# Nanobody variants against the flagellar chaperone FliS

An exposed aspartate, with two tyrosines beside it on the same helix, marks this binding site on FliS, a flagellar secretion chaperone from Bacillota. The binder is a 115-residue nanobody (VHH). All structures and outcomes here are computed, and none is measured in an experiment.

Target sequence: MNAFTTADVYKNQQVLTAPPEQLTLMLYNGAIRFINECIHAINEGKVEKAHNANIRTQQIISELMTTLDMQYDISKNLMALYDYIQYRLQMGNVKKDVAQMEEAKGLVTELRDTWLQAMKLARKERGADASDQAYARQRHG

Starting nanobody: QLQLVESGGGLVQAGGSMRLSCAASRNIDNLVMGWHRQAPGKQRELVAKIVVPLLIYADSVKGRFTISRDNTKNTVYLQMNSLKVEDTAVYYCAAYDFKERQDYWGQGTQVTVSS

The predicted pose of the binder on its target:
């Protein structure tokens, strides 16, 4: 019997084999889950549990930051937003401040939703570009 | 140091529109800018954040509110359309300077939506 639960094994397999965009979504969802765990622990007065969940969230944000290709201007702006989120998590951890945790959760949730929308647009544009290229080739022939 | 001055708040009928402005005392190109609000008896909540070209909105305001910025005037705007009584709150402009790791907040402007 392995040392991990069935859920842990399944998650590890998804991370190792998931495409890059799905990995980002899994990181966003993981961050949201650990923020929720942190908030629940704060409300229950379980300070060590709250701290551990907050640290796990910060580690996920750090991972997202390392995935950025800094050649692009949008990555610089996204880096600033991730840094903001991490600062909220750090201050919220020090003060056990649920309001800062809720803001961090809201921002990660909106990033996840925006990322999904951006992925849908990129797929649509790739399809449209392929059609335009086929049309253009037909004309230049 | 950074000073933020909000303007444009006041009383408006439900269904109406209002535009808030936030003038910054220095260049805002490299700041994470946004709007928050606090209704009576509630926690302060994010309304909108702008990290060009990304625009981030709370679910409760999507499709009704629009955040924008004018870097030449060092100003961030919040256009609020189809206002509801639930939108009644003090609205705060916020900036985060990640180089300093410092928050800056305006004094807030009251928005009251009457039925």
């Amino acid at each position: 019997m392995n040392a991990f639960t069935t859920a842990d094994v399944y998650k590890n397999q998804q991370v190792l084999t998931a495409p890059p965009e799905q990995l980002t979504l899994m990181l966003y969802n993981g961050a949201i889950r650990f923020i929720n765990e942190c908030i629940h622990a704060i409300n229950e007065g379980k300070v060590e549990k709250a701290h551990n969940a907050n640290i796990r969230t910060q580690q996920i944000i750090s991972e997202l930051m390392t995935t950025l290709d800094m050649q692009y201007d949008i990555s610089k702006n996204l880096m600033a937003l991730y840094d903001y989120i991490q600062y909220r998590l750090q201050m919220g951890n020090v003060k056990k401040d649920v309001a800062q945790m809720e803001e961090a959760k809201g921002l990660v949730t909106e990033l996840r939703d925006t990322w999904l929308q951006a992925m849908k647009l990129a797929r649509k544009e790739r399809g449209a570009d392929a059609s335009d290229q086929a049309y253009a080739r037909q004309r230049h022939g | 140091q950074l000073q933020l001055v909000e303007s444009g708040g006041g009383l408006v009928q439900a269904g109406g529109s209002m535009r808030l402005s936030c003038a910054a005392s220095r260049n805002i190109d490299n700041l994470v800018m946004g709007w928050h609000r606090q209704a009576p008896g509630k926690q302060r909540e994010l309304v909108a954040k702008i990290v060009v070209p990304l625009l981030i909105y709370a679910d409760s305001v999507k499709g009704r509110f629009t955040i924008s910025r004018d870097n030449t005037k060092n100003t961030v705007y919040l256009q609020m359309n189809s206002l509801k009584v639930e939108d009644t709150a003090v609205y705060y402009c916020a900036a985060y300077d990640f180089k300093e790791r410092q928050d800056y907040w305006g004094q807030g402007t009251q928005v009251t939506v009457s039925s």

Numbering is sequential along each chain and follows no antibody scheme. In the starting model, the binder's CDR3 lies across target D83, Y84 and Y87, while CDR2 reaches from target I74 to L107 and E110. Each design is one edit of the reference, the best design so far, and is compared with it. The starting nanobody is the first reference.

## 1. R101D

R101D, in CDR3, is predicted to be strongly deleterious. The arginine forms a salt bridge with target D83, lies against Y87 and hydrogen-bonds to Q90, whereas the aspartate variant cannot be placed reliably. A shorter, negative side chain probably loses these interactions and repels D83. The reference keeps R101.

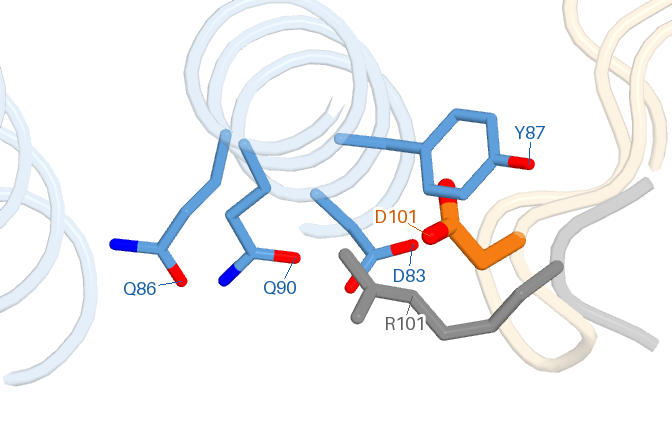
R101D laid onto the earlier pose, with the old side chain in gray, the new one in orange and target D83, Q86, Y87 and Q90 in blue. These views use one predicted model apiece and draw its polar contacts as dashes; the description keeps to bonds found in a majority of the models.

## 2. Y96R

Y96R, also in CDR3, ranks far lower and is dropped. The tyrosine hydrogen-bonds to target D83 and fits against D83, Y84 and Y87. With arginine, no dependable binding pose emerges. Although its charge could complement D83, a flexible cation seems a poor substitute for a ring beside the target's tyrosines.

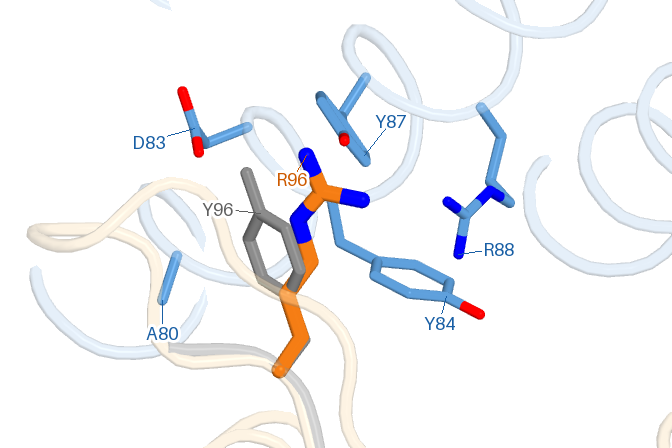
Y96R laid onto the earlier pose, near target A80, D83, Y84, Y87 and R88.

## 3. Y96M

Y96M is expected to reduce affinity sharply. The modelled complex is too uncertain to assign new contacts. Methionine is hydrophobic, but it has neither the hydroxyl that bonds to target D83 nor the flat ring that meets Y84 and Y87, and either loss may matter. Y96 stays.

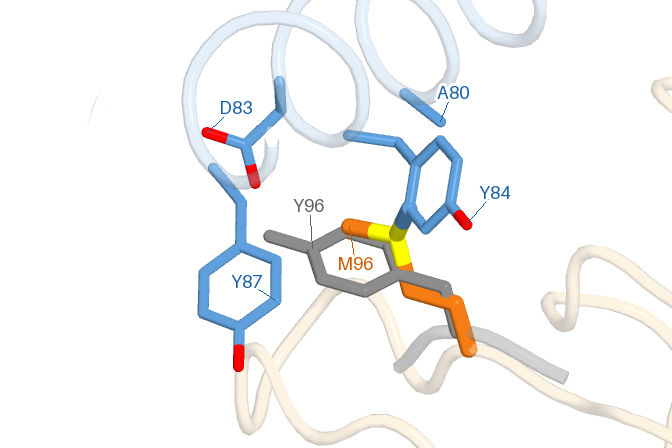
Y96M with target A80, D83, Y84 and Y87.

## 4. V51I

V51I, in CDR2, gives a poorer predicted binder and is not kept. The valine rests against target N77 and L81, while the isoleucine variant has no trustworthy pose. The side chains differ by a single methylene group, which suggests little spare room against this helix.

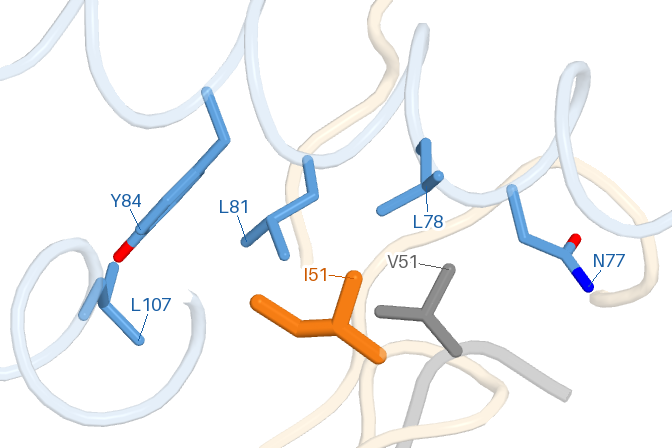
V51I among target N77, L78, L81, Y84 and L107.

## 5. L54H

The CDR2 edit L54H is predicted to be neutral. Leucine only grazes target T114, whereas histidine settles against L81, L111 and T114. The pose shifts, however: binder V32 leaves target A80, the V52 backbone loses its hydrogen bond to target N77, and Y96 stops packing against target D83. Gains and losses plausibly cancel, and the reference is unchanged.

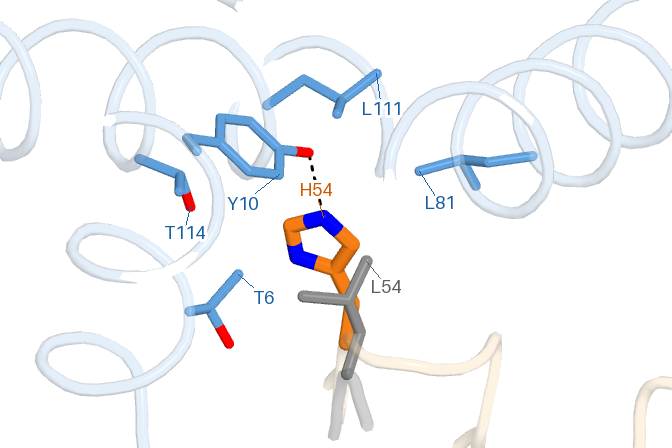
L54H with the old binder laid onto the new pose, near target T6, Y10, L81, L111 and T114.

## 6. Y96T

Y96T is predicted to impair binding, so the tyrosine remains. Threonine still touches target Y84 and Y87 but loses the hydrogen bond and packing with D83. The nanobody shifts, bringing its K49 close to the like charge of target R88 and breaking the contacts of V32, V52 and P53 with target A80, N77 and I74, respectively. New packing by binder K49 and V51 apparently does not compensate.

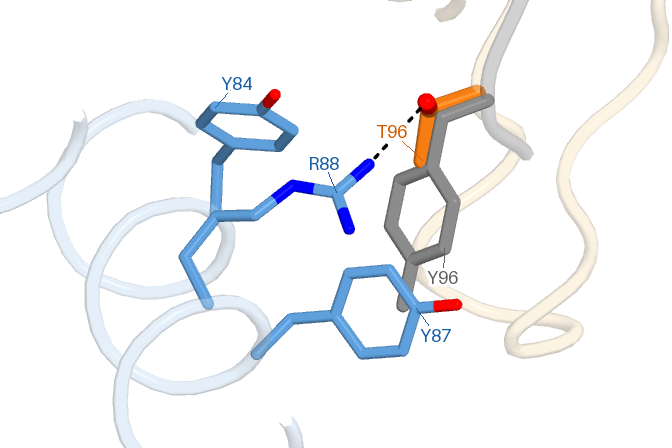
Y96T with the old binder laid onto the new pose, beside target Y84, Y87 and R88.

## 7. I56R

With I56R in CDR2, the design ranks lower and is set aside. Isoleucine lies against target L107 and E110, and the arginine variant cannot be positioned with confidence. Pairing with E110 is chemically conceivable, but the surface around L107 appears to suit a compact hydrophobic side chain better.

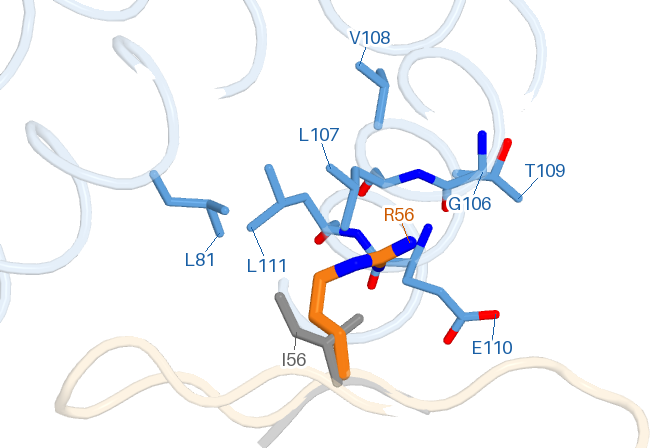
I56R laid onto the earlier pose, with target L81 and the stretch from G106 to L111.

## 8. R101W

R101W makes a much poorer predicted binder, and the reference stands. No reliable pose is found for this variant. Tryptophan could in principle cover target Y87 as arginine does, but it cannot form the salt bridge with D83, a likely part of the cost.

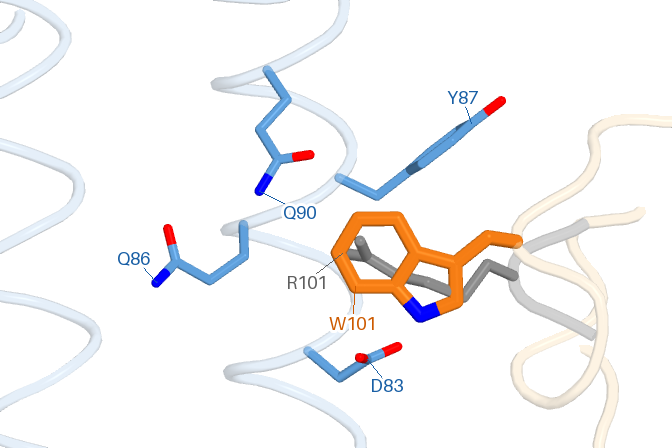
R101W with target D83, Q86, Y87 and Q90.

## 9. L54I

L54I is predicted to be beneficial and becomes the reference. In place of leucine's glancing contact with target T114, isoleucine packs against I74, N77 and L78. The two are equal in size, so branching nearer the backbone may seat this part of CDR2 better on a largely hydrophobic patch.

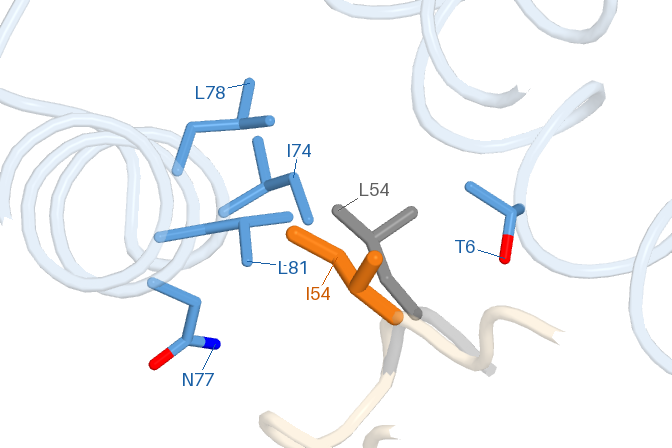
L54I with the old binder laid onto the new pose, near target T6, I74, N77, L78 and L81.

## 10. F98H

F98H, in CDR3, is expected to enhance affinity and is carried forward with L54I. Both rings lie against target A80 and D83, so the contacts do not explain the gain. A smaller, more polar ring may simply be a better neighbor for the aspartate.

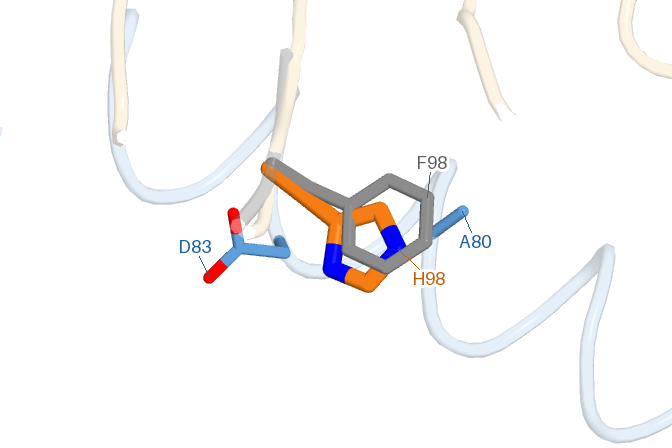
F98H beside target A80 and D83.

## 11. I56L

I56L ranks higher and joins L54I and F98H in the reference. Leucine keeps the contact with target L107 and exchanges E110 for G106, possibly fitting the hollow that glycine leaves on a helix. Elsewhere, binder N30 gains a hydrogen bond to target N77, and I54 trades target L78 for E110. Binder K49 leaves target L107, and framework K62 loses its salt bridge with target E110, so that bridge appears dispensable.

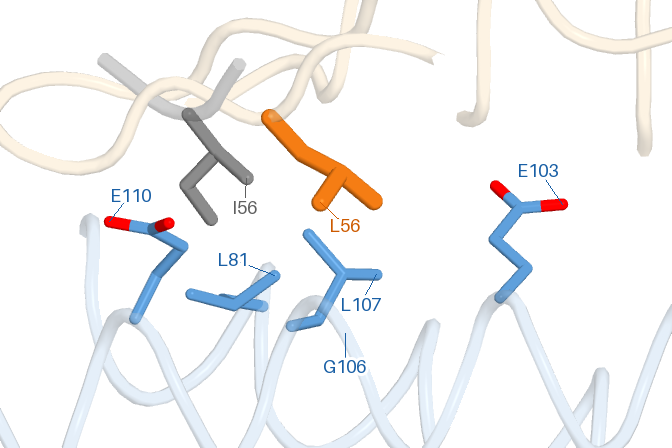
I56L with target L81, E103, G106, L107 and E110.

## 12. R101W

Made on the updated reference, R101W is predicted to be deleterious and is not adopted. This time tryptophan has a defined position against target Y87 and Q90, but without arginine's salt bridge to D83 or hydrogen bond to Q90. Binder N30 also loses its bond to target N77, and V32 its contact with target A80. Packing alone seems unable to replace the polar interactions.

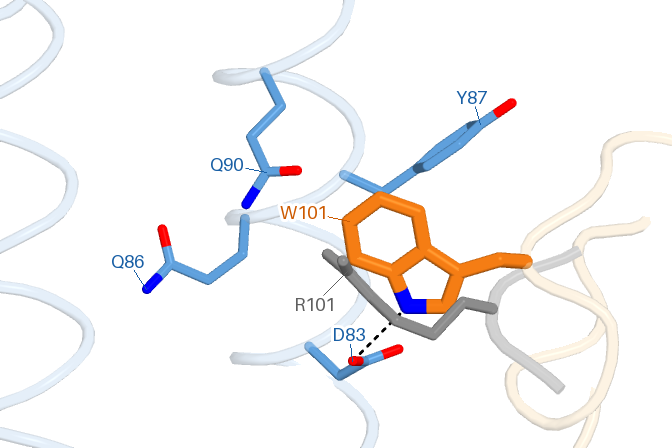
R101W near target D83, Q86, Y87 and Q90.

## 13. V32G

V32G, in CDR1, is predicted to impair binding severely. In the reference, valine touches target A80 and Y84, whereas glycine makes no lasting contact. Binder N30, V51 and V52 all lose their hold on target N77, although V51 gains target Y84 and H98 bonds to the backbone of target A80. The valine, which is retained, may help position the neighboring loop.

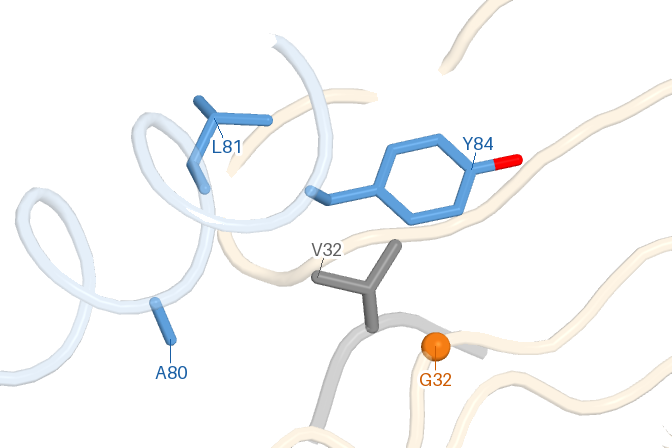
V32G with target A80, L81 and Y84.

## 14. V32F

V32F ranks lower, leaving the reference as it is. Phenylalanine meets target A80 and Y84 just as valine does, but its bulk may disturb the surroundings. Binder N30 and V51 lose target N77, with V51 moving onto Y84. Binder K49 trades packing on target Y84 for E103 and comes close to the positive charge of target R88.

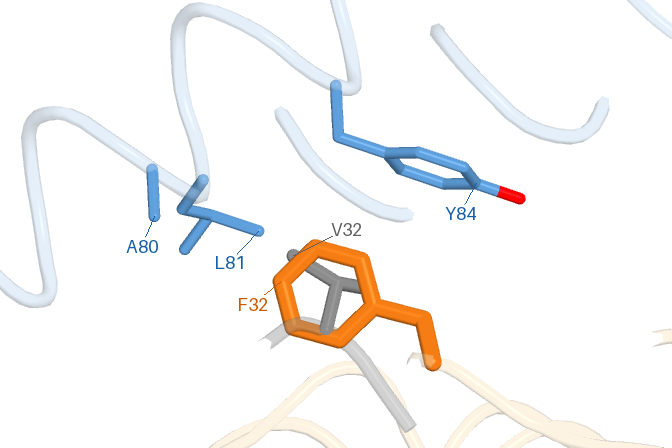
V32F beside target A80, L81 and Y84.

## 15. V32M

V32M is expected to reduce affinity greatly and is discarded. Methionine keeps target Y84 but touches L81 instead of A80, and the hydrogen bond from binder N30 to target N77 disappears. A long, flexible chain may fit poorly where the short valine sits.

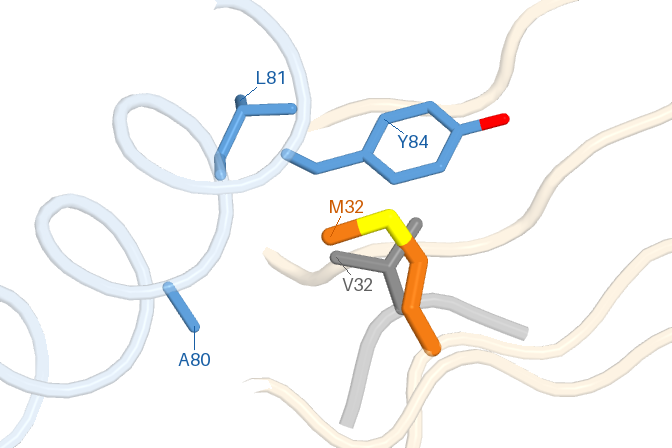
V32M near target A80, L81 and Y84.

## 16. V32L

V32L is a far poorer predicted binder, so valine stays. Leucine keeps target A80 and Y84 and adds L81, which leaves the drop unexplained by contacts. Since the larger phenylalanine costs less, shape probably matters here as well as size.

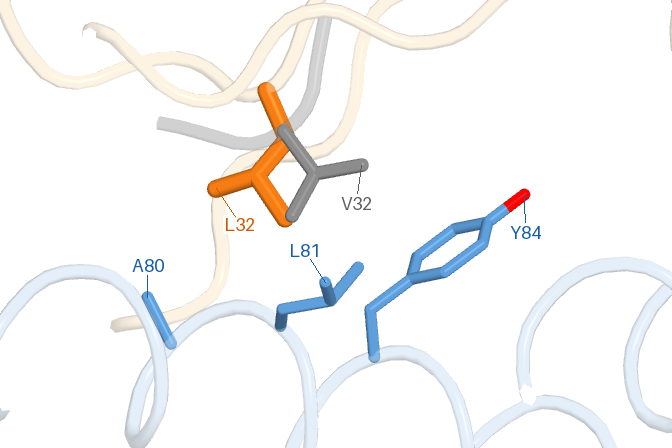
V32L alongside target A80, L81 and Y84.

## The best design

The best design is design 11, which carries L54I, F98H and I56L. It ranks far higher than the start, and its interface is predicted with confidence. In its final model, binder I54 lies against target L81, E110 and L111, so this residue's partners vary between models.

Final nanobody: QLQLVESGGGLVQAGGSMRLSCAASRNIDNLVMGWHRQAPGKQRELVAKIVVPILLYADSVKGRFTISRDNTKNTVYLQMNSLKVEDTAVYYCAAYDHKERQDYWGQGTQVTVSS

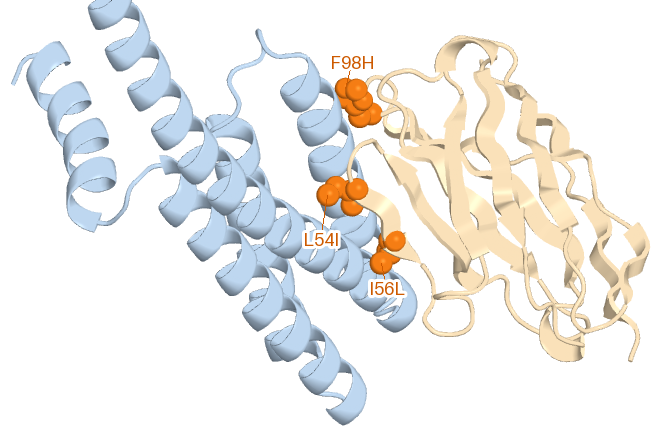
The whole final complex, with FliS in pale blue, the nanobody in pale orange and the side chains that differ from the start as orange spheres.

## What FliS wants from a binder

The predictions favor a CDR3 built around target D83, Y84 and Y87. Binder R101 supplies a long, positive side chain, Y96 an aromatic ring with a hydrogen-bonding hydroxyl, and H98 a small polar ring. Binder D103 and K49 add modelled salt bridges with target R88 and E103, though no edit tests them.

In CDR1 and CDR2, the predictions favor aliphatic side chains of particular shapes: V32 against target A80 and Y84, V51 against N77 and L81, I54 near L81 and L111, and L56 over G106 and L107. Hydrogen bonds to target N77, from binder N30 and the V52 backbone, are present in the best design, and several poorer ones lose one or both.

The predictions argue against an acidic or bulky aromatic residue at binder position 101, replacing Y96, placing arginine at 56, enlarging V51, and either shrinking or enlarging V32. An added contact alone does not reliably signal a better predicted binder.